# Residue replacements in a nanobody designed against an AlpA family regulator

The binder covered a largely helical surface on an AlpA family transcriptional regulator from unclassified Limnohabitans. This surface combined aromatic and aliphatic side chains with charged residues and stretches of loop. The binder was a 119-residue nanobody (VHH) that met the target through all three of its complementarity-determining regions (CDRs) and part of its framework. All structures and binding effects described here were computational predictions, not measurements.

Target sequence (possibly one domain of the protein): MEQHITPRKALRIDSVIERTGVSKTHLYRLIQAEKFPRPVKLSERVSVWDAALVDQWLSSKFEGVKA

Starting nanobody: QVKLEESGGGLVQAGRSLRLSCAASEHDLSNYILGWFRQAPGKERESVAVIVWSSDFTSYADSVKGRFTISRDNAKKTLYLQMNSLKPEDTAVYYCAAATLVGDLEPSWGQGTQVTVSS

Backbone model:
């Protein structure tokens, strides 16, 4: 028996910037350093992020993960 | 790095309100996320509410939605938590926390302020 699943919310880059307050340039630096969730590519020029993963990333900043 | 000083805790009857404040020692919080956390006796510390400083994006624990409001005053570099309709299960030490979104620095934590809600 399957439970109802809340629709996933996908964020385009502008929405990711708005939510995190981090510039586009810095977000891509973080992605290259594997320090921010990678987007899913819908096409060569369209990338989207799972909103839940972005929110989990925000929360992780309080966990004190050491390098 | 960021020095955080909480105030506003105390003993309060259930159903009443309390407002916590947290003064931050950082001139530029634009790349920071701040939040309120709490730890009740015998439990792990849990997130209560967070705010992305520059964007004003907020998120709340389900247990406090509709009762608590996080906010900030950029001119005063101060974070707030308005706690309405308090319940005994809200009893905990409340901590202010700050973390940079763009670096590898450890989060900063305040010393905590006790909130005790009596029935």
């Amino acid at each position: 028996m399957e439970q109802h699943i809340t629709p996933r919310k996908a964020l385009r880059i502008d929405s990711v910037i708005e939510r995190t307050g981090v510039s586009k340039t810095h977000l891509y630096r973080l992605i290259q350093a594997e320090k921010f969730p990678r987007p899913v590519k819908l096409s060569e020029r369209v990338s989207v992020w799972d909103a839940a993963l972005v929110d989990q990333w925000l929360s992780s900043k309080f966990e004190g993960v050491k390098a | 790095q960021v020095k955080l000083e909480e105030s506003g805790g105390g003993l309060v009857q259930a159903g009443r309100s309390l407002r916590l404040s947290c003064a931050a020692s950082e001139h530029d919080l634009s790349n920071y996320i701040l939040g309120w956390f709490r730890q009740a006796p015998g439990k792990e510390r849990e997130s209560v509410a967070v705010i992305v400083w520059s964007s004003d994006f907020t998120s709340y624990a389900d247990s406090v939605k509709g009762r608590f409001t996080i906010s900030r005053d950029n001119a005063k570099k101060t974070l707030y938590l308005q706690m309405n309709s308090l319940k005994p299960e809200d009893t905990a030490v409340y901590y202010c926390a700050a973390a940079t979104l763009v670096g590898d620095l450890e989060p900063s934590w305040g010393q905590g302020t006790q909130v005790t809600v009596s029935s």

Residues were numbered sequentially along each chain, without an antibody numbering scheme. The covered surface included the target's E18 to V22, H26, K35 and much of the segment from W57 to K66. Each mutant carried one replacement and was compared with the working design, the best sequence at that point.

## 1. E106P in CDR3

The first mutant placed proline at binder position 106, where glutamate had rested against the target's G64 and K66. Our calculations indicated that E106P was roughly neutral toward complex formation with the target.

The proline made no lasting contact with the target. Since the earlier contacts could be given up at no evident cost, this glutamate probably contributed little. The starting sequence remained the working design.

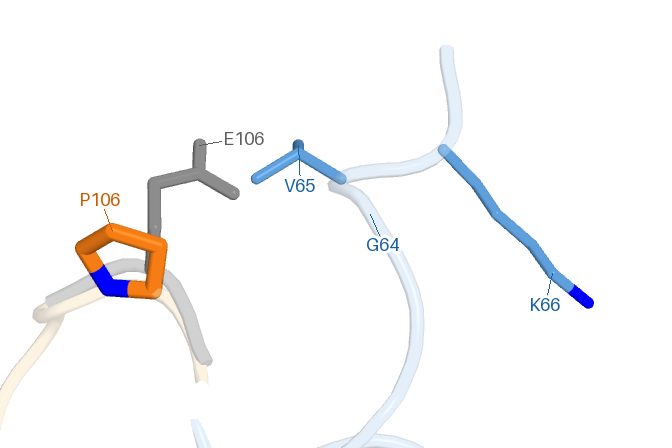
The E106P replacement near target G64, V65 and K66, with the old side chain in gray, the new one in orange and target residues in blue. Here and below, any dashes link polar atoms that lie close in one sampled model; the text goes by what most predictions agree on, which may be fewer bonds.

## 2. T100H in CDR3

Binder T100, which only grazed the target's K61, was replaced with histidine. Predicted affinity for the T100H variant went up.

The histidine was likewise only in marginal contact with K61. The change appeared next door, where the backbone of binder L101 gained a hydrogen bond to K61 and the leucine lost its contact with target L58. Histidine may have acted indirectly by adjusting the loop, as its own contacts did not explain the gain. T100H was carried forward.

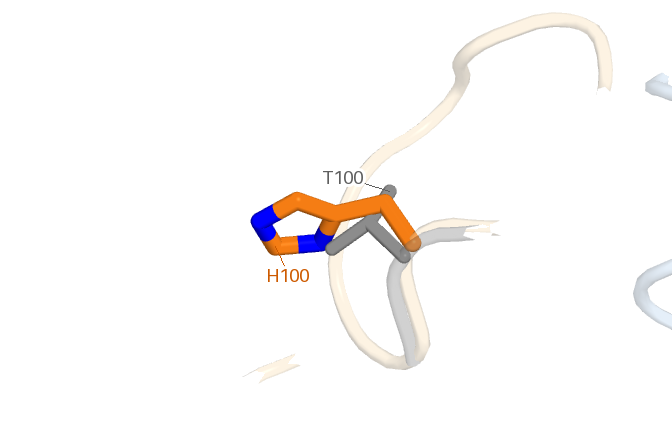
The T100H replacement, with no target residue near enough to be drawn.

## 3. G35F in CDR1

Binder G35 lay at the very edge of contact with the target's F62 and was changed to phenylalanine. With G35F in place, the binder was predicted to bind the target far worse.

No reliable bound arrangement emerged, so new contacts could not be assigned. Target F62 was already surrounded by binder I33, F37, V50, A97, A99 and P107. Glycine, having no side chain, probably left room that this cluster needed. The working design kept G35.

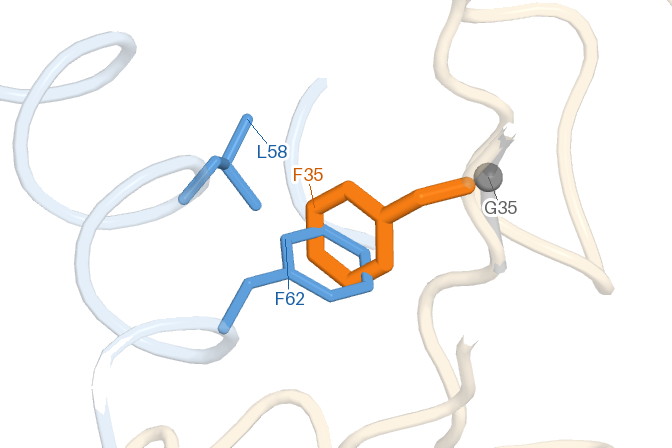
The G35F variant overlaid on the working design's pose, with target L58 and F62.

## 4. V50E in CDR2

Glutamate was substituted for binder V50, which had packed against the target's F62. After V50E, the computed affinity for the target was higher.

The glutamate preserved the F62 contact and also reached target S59, lying against it and forming a hydrogen bond. Elsewhere, binder S55 lost its hydrogen bond to the backbone of target E18. Glutamate probably suited this site because its methylene groups could cover the aromatic ring while its carboxylate found a polar partner. V50E joined T100H in the working design.

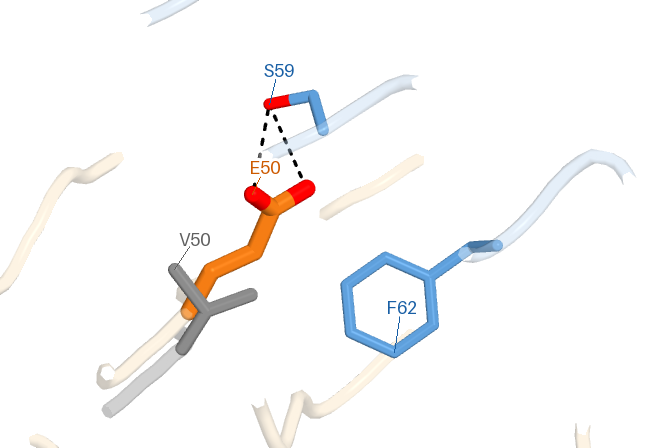
The V50E replacement beside target S59 and F62.

## 5. V102I in CDR3

Binder V102 sat against the target's V22 and H26, and was lengthened by one carbon to isoleucine. The calculations suggested that, with V102I, the binder may well bind the target about as avidly as before.

Isoleucine touched the same target residues. Both side chains are hydrophobic and branched at the beta carbon, and the extra carbon apparently found nothing useful to add. Valine was retained.

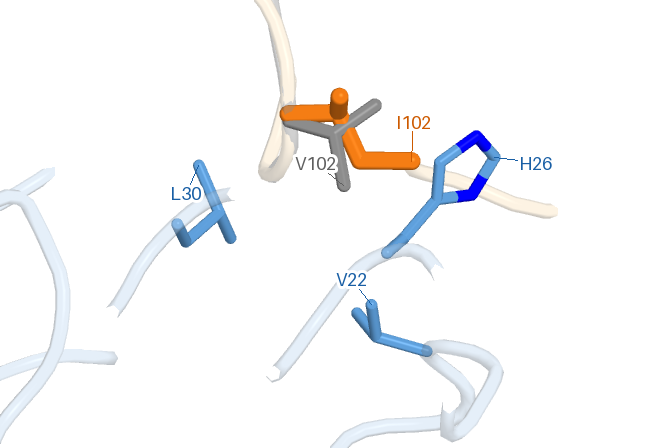
The V102I replacement with target V22, H26 and L30.

## 6. I33V in CDR1

This mutant shortened binder I33, which had spanned the target's L58 and F62, to valine. With I33V, the modelled association with the target seemed to deteriorate.

Valine still met F62 but no longer reached L58. Binder S55 recovered its hydrogen bond to the backbone of target E18, and binder E106 gained contact with target G64, but these did not compensate. The full length of isoleucine was probably needed to fill the hydrophobic space between L58 and F62. The replacement was dropped.

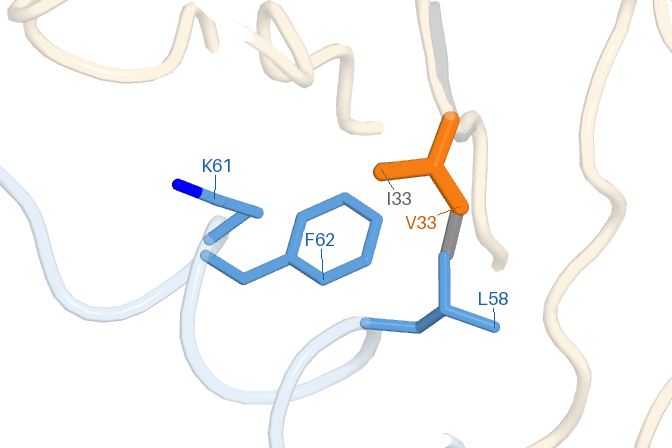
The I33V replacement next to target L58, K61 and F62.

## 7. F57Q in CDR2

In the working design, binder F57 lay across the target's R19, D55 and L58. It was exchanged for glutamine. Our calculations indicated that F57Q disfavored complex formation with the target.

Glutamine remained against R19 but lost D55 and L58. The smaller, neutral side chain apparently covered less of this patch than the ring and offered no new interaction in return. The working design was unchanged.

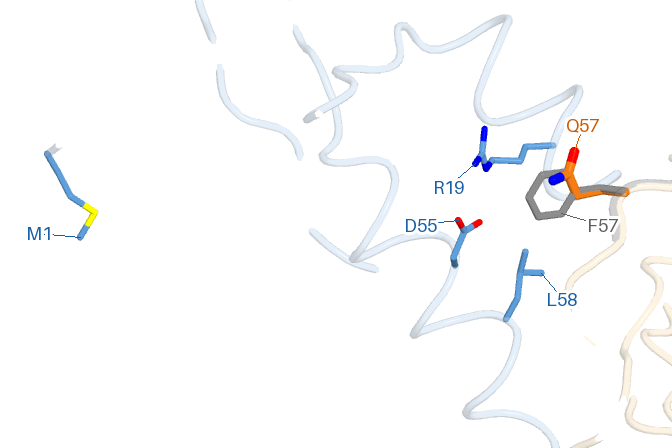
The F57Q replacement with target M1, R19, D55 and L58.

## 8. S55E in CDR2

Binder S55, hydrogen-bonded to the backbone of the target's R19, was replaced with glutamate. Predicted affinity for the S55E variant went down sharply.

The mutant could not be placed on the target with confidence. A serine hydroxyl can donate a hydrogen bond to a backbone carbonyl at close range, whereas a longer, negatively charged glutamate cannot. Repulsion from the nearby target E18 may also have contributed. Serine stayed in place.

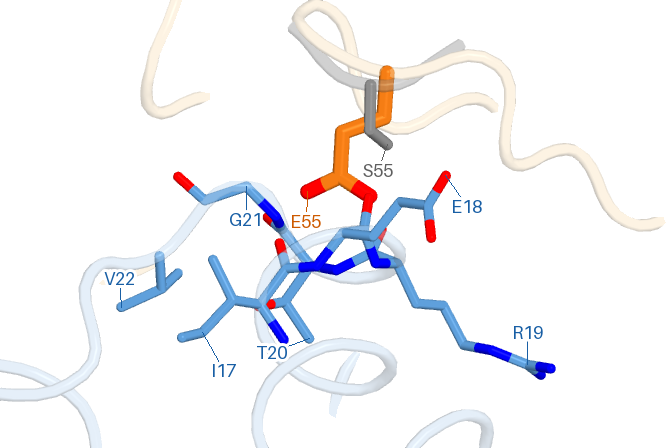
The S55E variant superimposed on the working design's pose, with target I17 through V22.

## 9. I33W in CDR1

Tryptophan was introduced in place of binder I33, the residue packed against the target's L58 and F62. With I33W in place, the binder was expected to bind the target much more poorly.

The modelling gave no dependable complex. The indole ring was probably too large for the space that isoleucine occupied. Together with the valine result, this suggested that the site required a close match in size as well as hydrophobicity. I33 was kept.

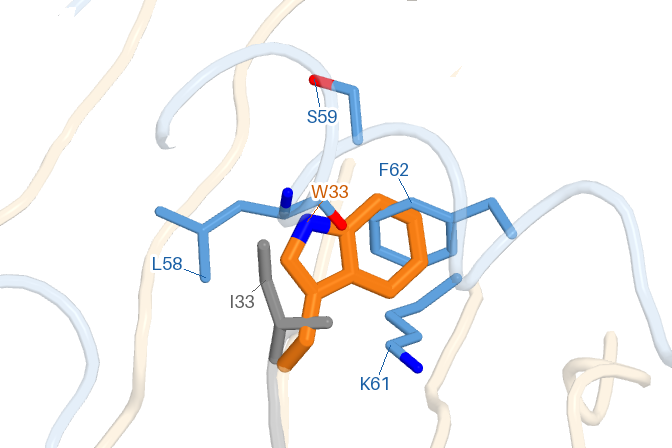
The I33W variant laid onto the working design's pose, with target L58, S59, K61 and F62.

## 10. D104W in CDR3

Binder D104, which formed a salt bridge with the target's K35, was changed to tryptophan. After D104W, the predicted affinity for the target was lower.

The tryptophan packed against K35, but the charge pairing was gone. Although an aromatic ring can lie favorably along a lysine side chain, that contact appeared to be worth less here than the salt bridge. The working design retained aspartate.

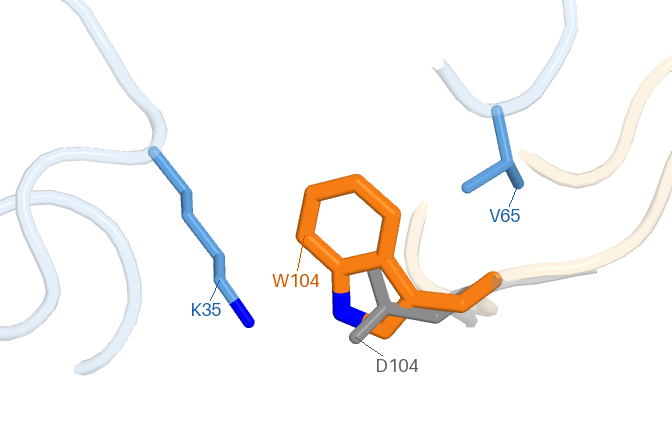
The D104W replacement near target K35 and V65.

## 11. F57R in CDR2

Arginine was substituted for binder F57, whose ring contacted the target's R19, D55 and L58. According to the calculations, the F57R binder may well bind the target much as before.

Arginine packed against R19 and formed a salt bridge with D55, but it lost L58 and brought its positive charge close to that of R19. These effects plausibly cancelled. The salt bridge could also explain why arginine matched phenylalanine when glutamine had not. With no clear gain, F57 remained.

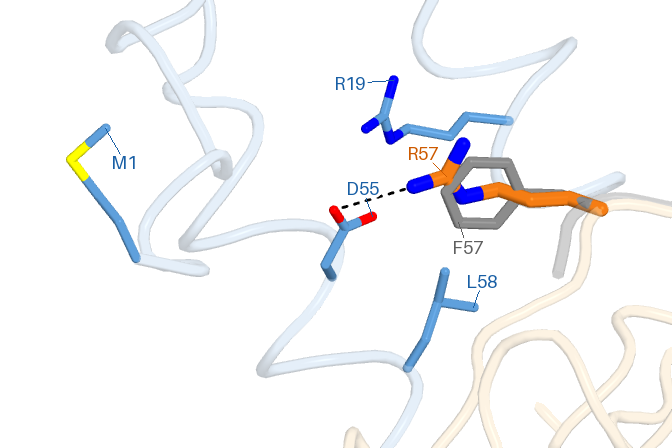
The F57R replacement with target M1, R19, D55 and L58.

## 12. L101F in CDR3

Binder L101 nestled against the target's V22 and W57, while its backbone formed a hydrogen bond with target K61. It was replaced with phenylalanine. With L101F, the computed association with the target seemed to deteriorate severely.

No trustworthy binding pose was obtained. Phenylalanine is hydrophobic like leucine, but its larger, rigid ring probably could not fit the space between V22 and W57. The replacement was not adopted.

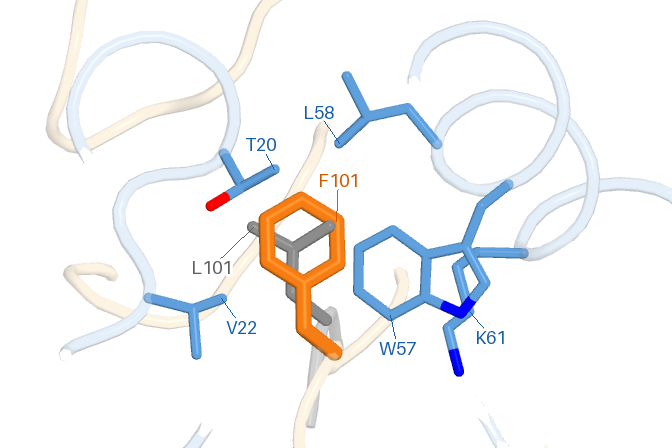
The L101F replacement with target T20, V22, W57, L58 and K61.

## 13. G35N in CDR1

Asparagine was placed at binder position 35, where glycine had made only slight contact with the target's F62. Our calculations indicated that G35N strongly disfavored complex formation with the target.

Asparagine packed against F62, and the surrounding contacts shifted. Binder E50 lost target F62, P107 lost target G64, and E106 lost a hydrogen bond to the backbone of target V65. In exchange, binder I33 touched target K61 and S55 bonded to the backbone of target E18. Since both a polar and an aromatic side chain fared badly here, crowding around F62 was the likeliest shared cause. Glycine was again retained.

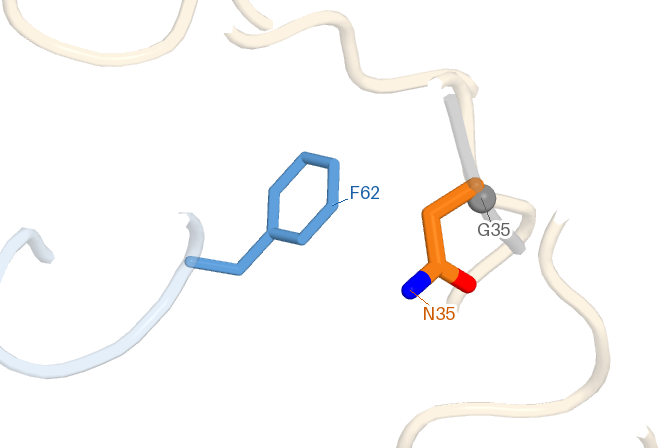
The G35N replacement beside target F62.

## 14. L101A in CDR3

This mutant trimmed binder L101 to alanine, at the position that packed against the target's V22 and W57 and bonded to K61 through its backbone. Predicted affinity for the L101A variant fell steeply.

The backbone hydrogen bond survived, but the side-chain packing disappeared and the binder shifted on the target. Binder E50 lost its hold on target S59, and V52 traded target L58 for R19. Binder S55 gained packing and a hydrogen bond with target E18. Leucine thus appeared to anchor the pose, with alanine too small and phenylalanine too bulky to substitute. L101 was kept.

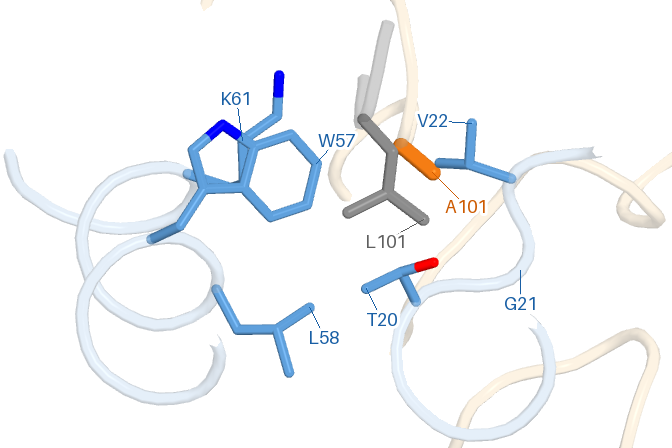
The L101A replacement with target T20, G21, V22, W57, L58 and K61.

## 15. V52P in CDR2

Binder V52, in contact with the target's T20 and L58, was replaced with proline. With V52P in place, the binder was predicted to bind the target better.

Proline kept T20 but gave up L58. Further along the loop, binder S54 gained contact with target G21, and S55 regained its hydrogen bond to the backbone of target E18. In CDR3, L101 returned to target L58 but lost its backbone bond to K61, and V102 lost target V22. Proline restricts the backbone and may have held CDR2 in a shape suited to the target's E18 to G21 stretch, although the mixed changes left this uncertain. V52P entered the working design.

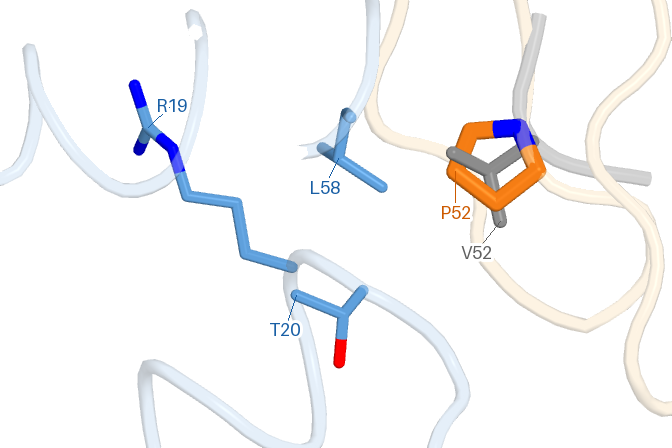
The V52P replacement with target R19, T20 and L58.

## 16. I33P in CDR1

Proline was substituted for binder I33, which still bridged the target's L58 and F62. After I33P, the computed affinity for the target was much lower.

No convincing complex was found. Proline lacks the reach of isoleucine and has no backbone amide hydrogen, so it may have both underfilled the site and distorted the local structure. The working design kept I33.

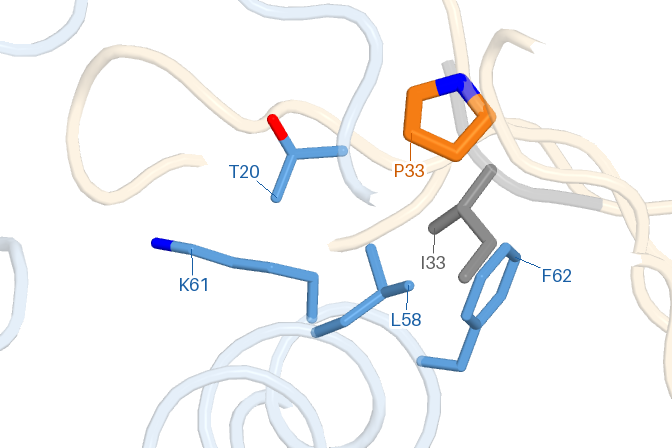
The I33P replacement with target T20, L58, K61 and F62.

## Final design and preferences of the target

The best design carried V50E, V52P and T100H. It was predicted to bind far better than the starting nanobody, and its interface was modelled with confidence.

Final nanobody: QVKLEESGGGLVQAGRSLRLSCAASEHDLSNYILGWFRQAPGKERESVAEIPWSSDFTSYADSVKGRFTISRDNAKKTLYLQMNSLKPEDTAVYYCAAAHLVGDLEPSWGQGTQVTVSS

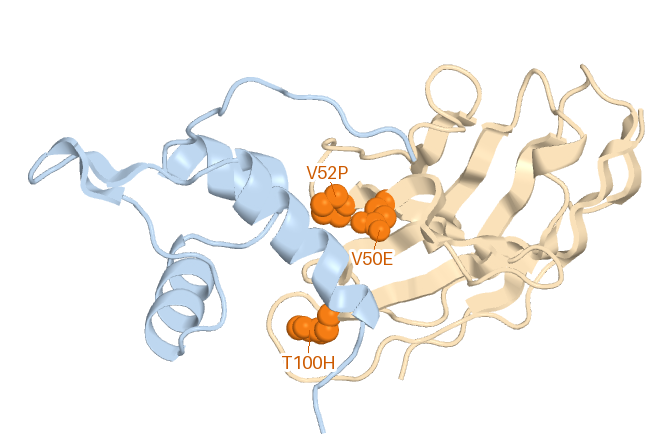
The whole final complex, with the target in pale blue, the binder in pale orange and side chains that differ from the start as orange spheres.

The predictions favored a closely fitted hydrophobic core over the target's V22, W57, L58 and F62. Binder I33 and L101 carried this core, and both smaller and larger substitutes fared worse. Binder F37, A97, A99 and P107 also lined target F62 but were not varied. Position 35 was best left as glycine.

Around the core, the predictions favored polar groups with specific partners: binder E50 with target S59, the small hydroxyl of S55 with the backbone of target E18 and R19, and D104 with target K35. Position 57 accepted an aromatic ring or an arginine paired with target D55. Proline at 52 and histidine at 100 were favored, probably through loop shape, while positions 102 and 106 tolerated the replacements tried.

The changes to avoid, according to these predictions, were a side chain at position 35, a different size or shape at 33 or 101, glutamate at 55, glutamine at 57, and trading the salt bridge at 104 for aromatic bulk.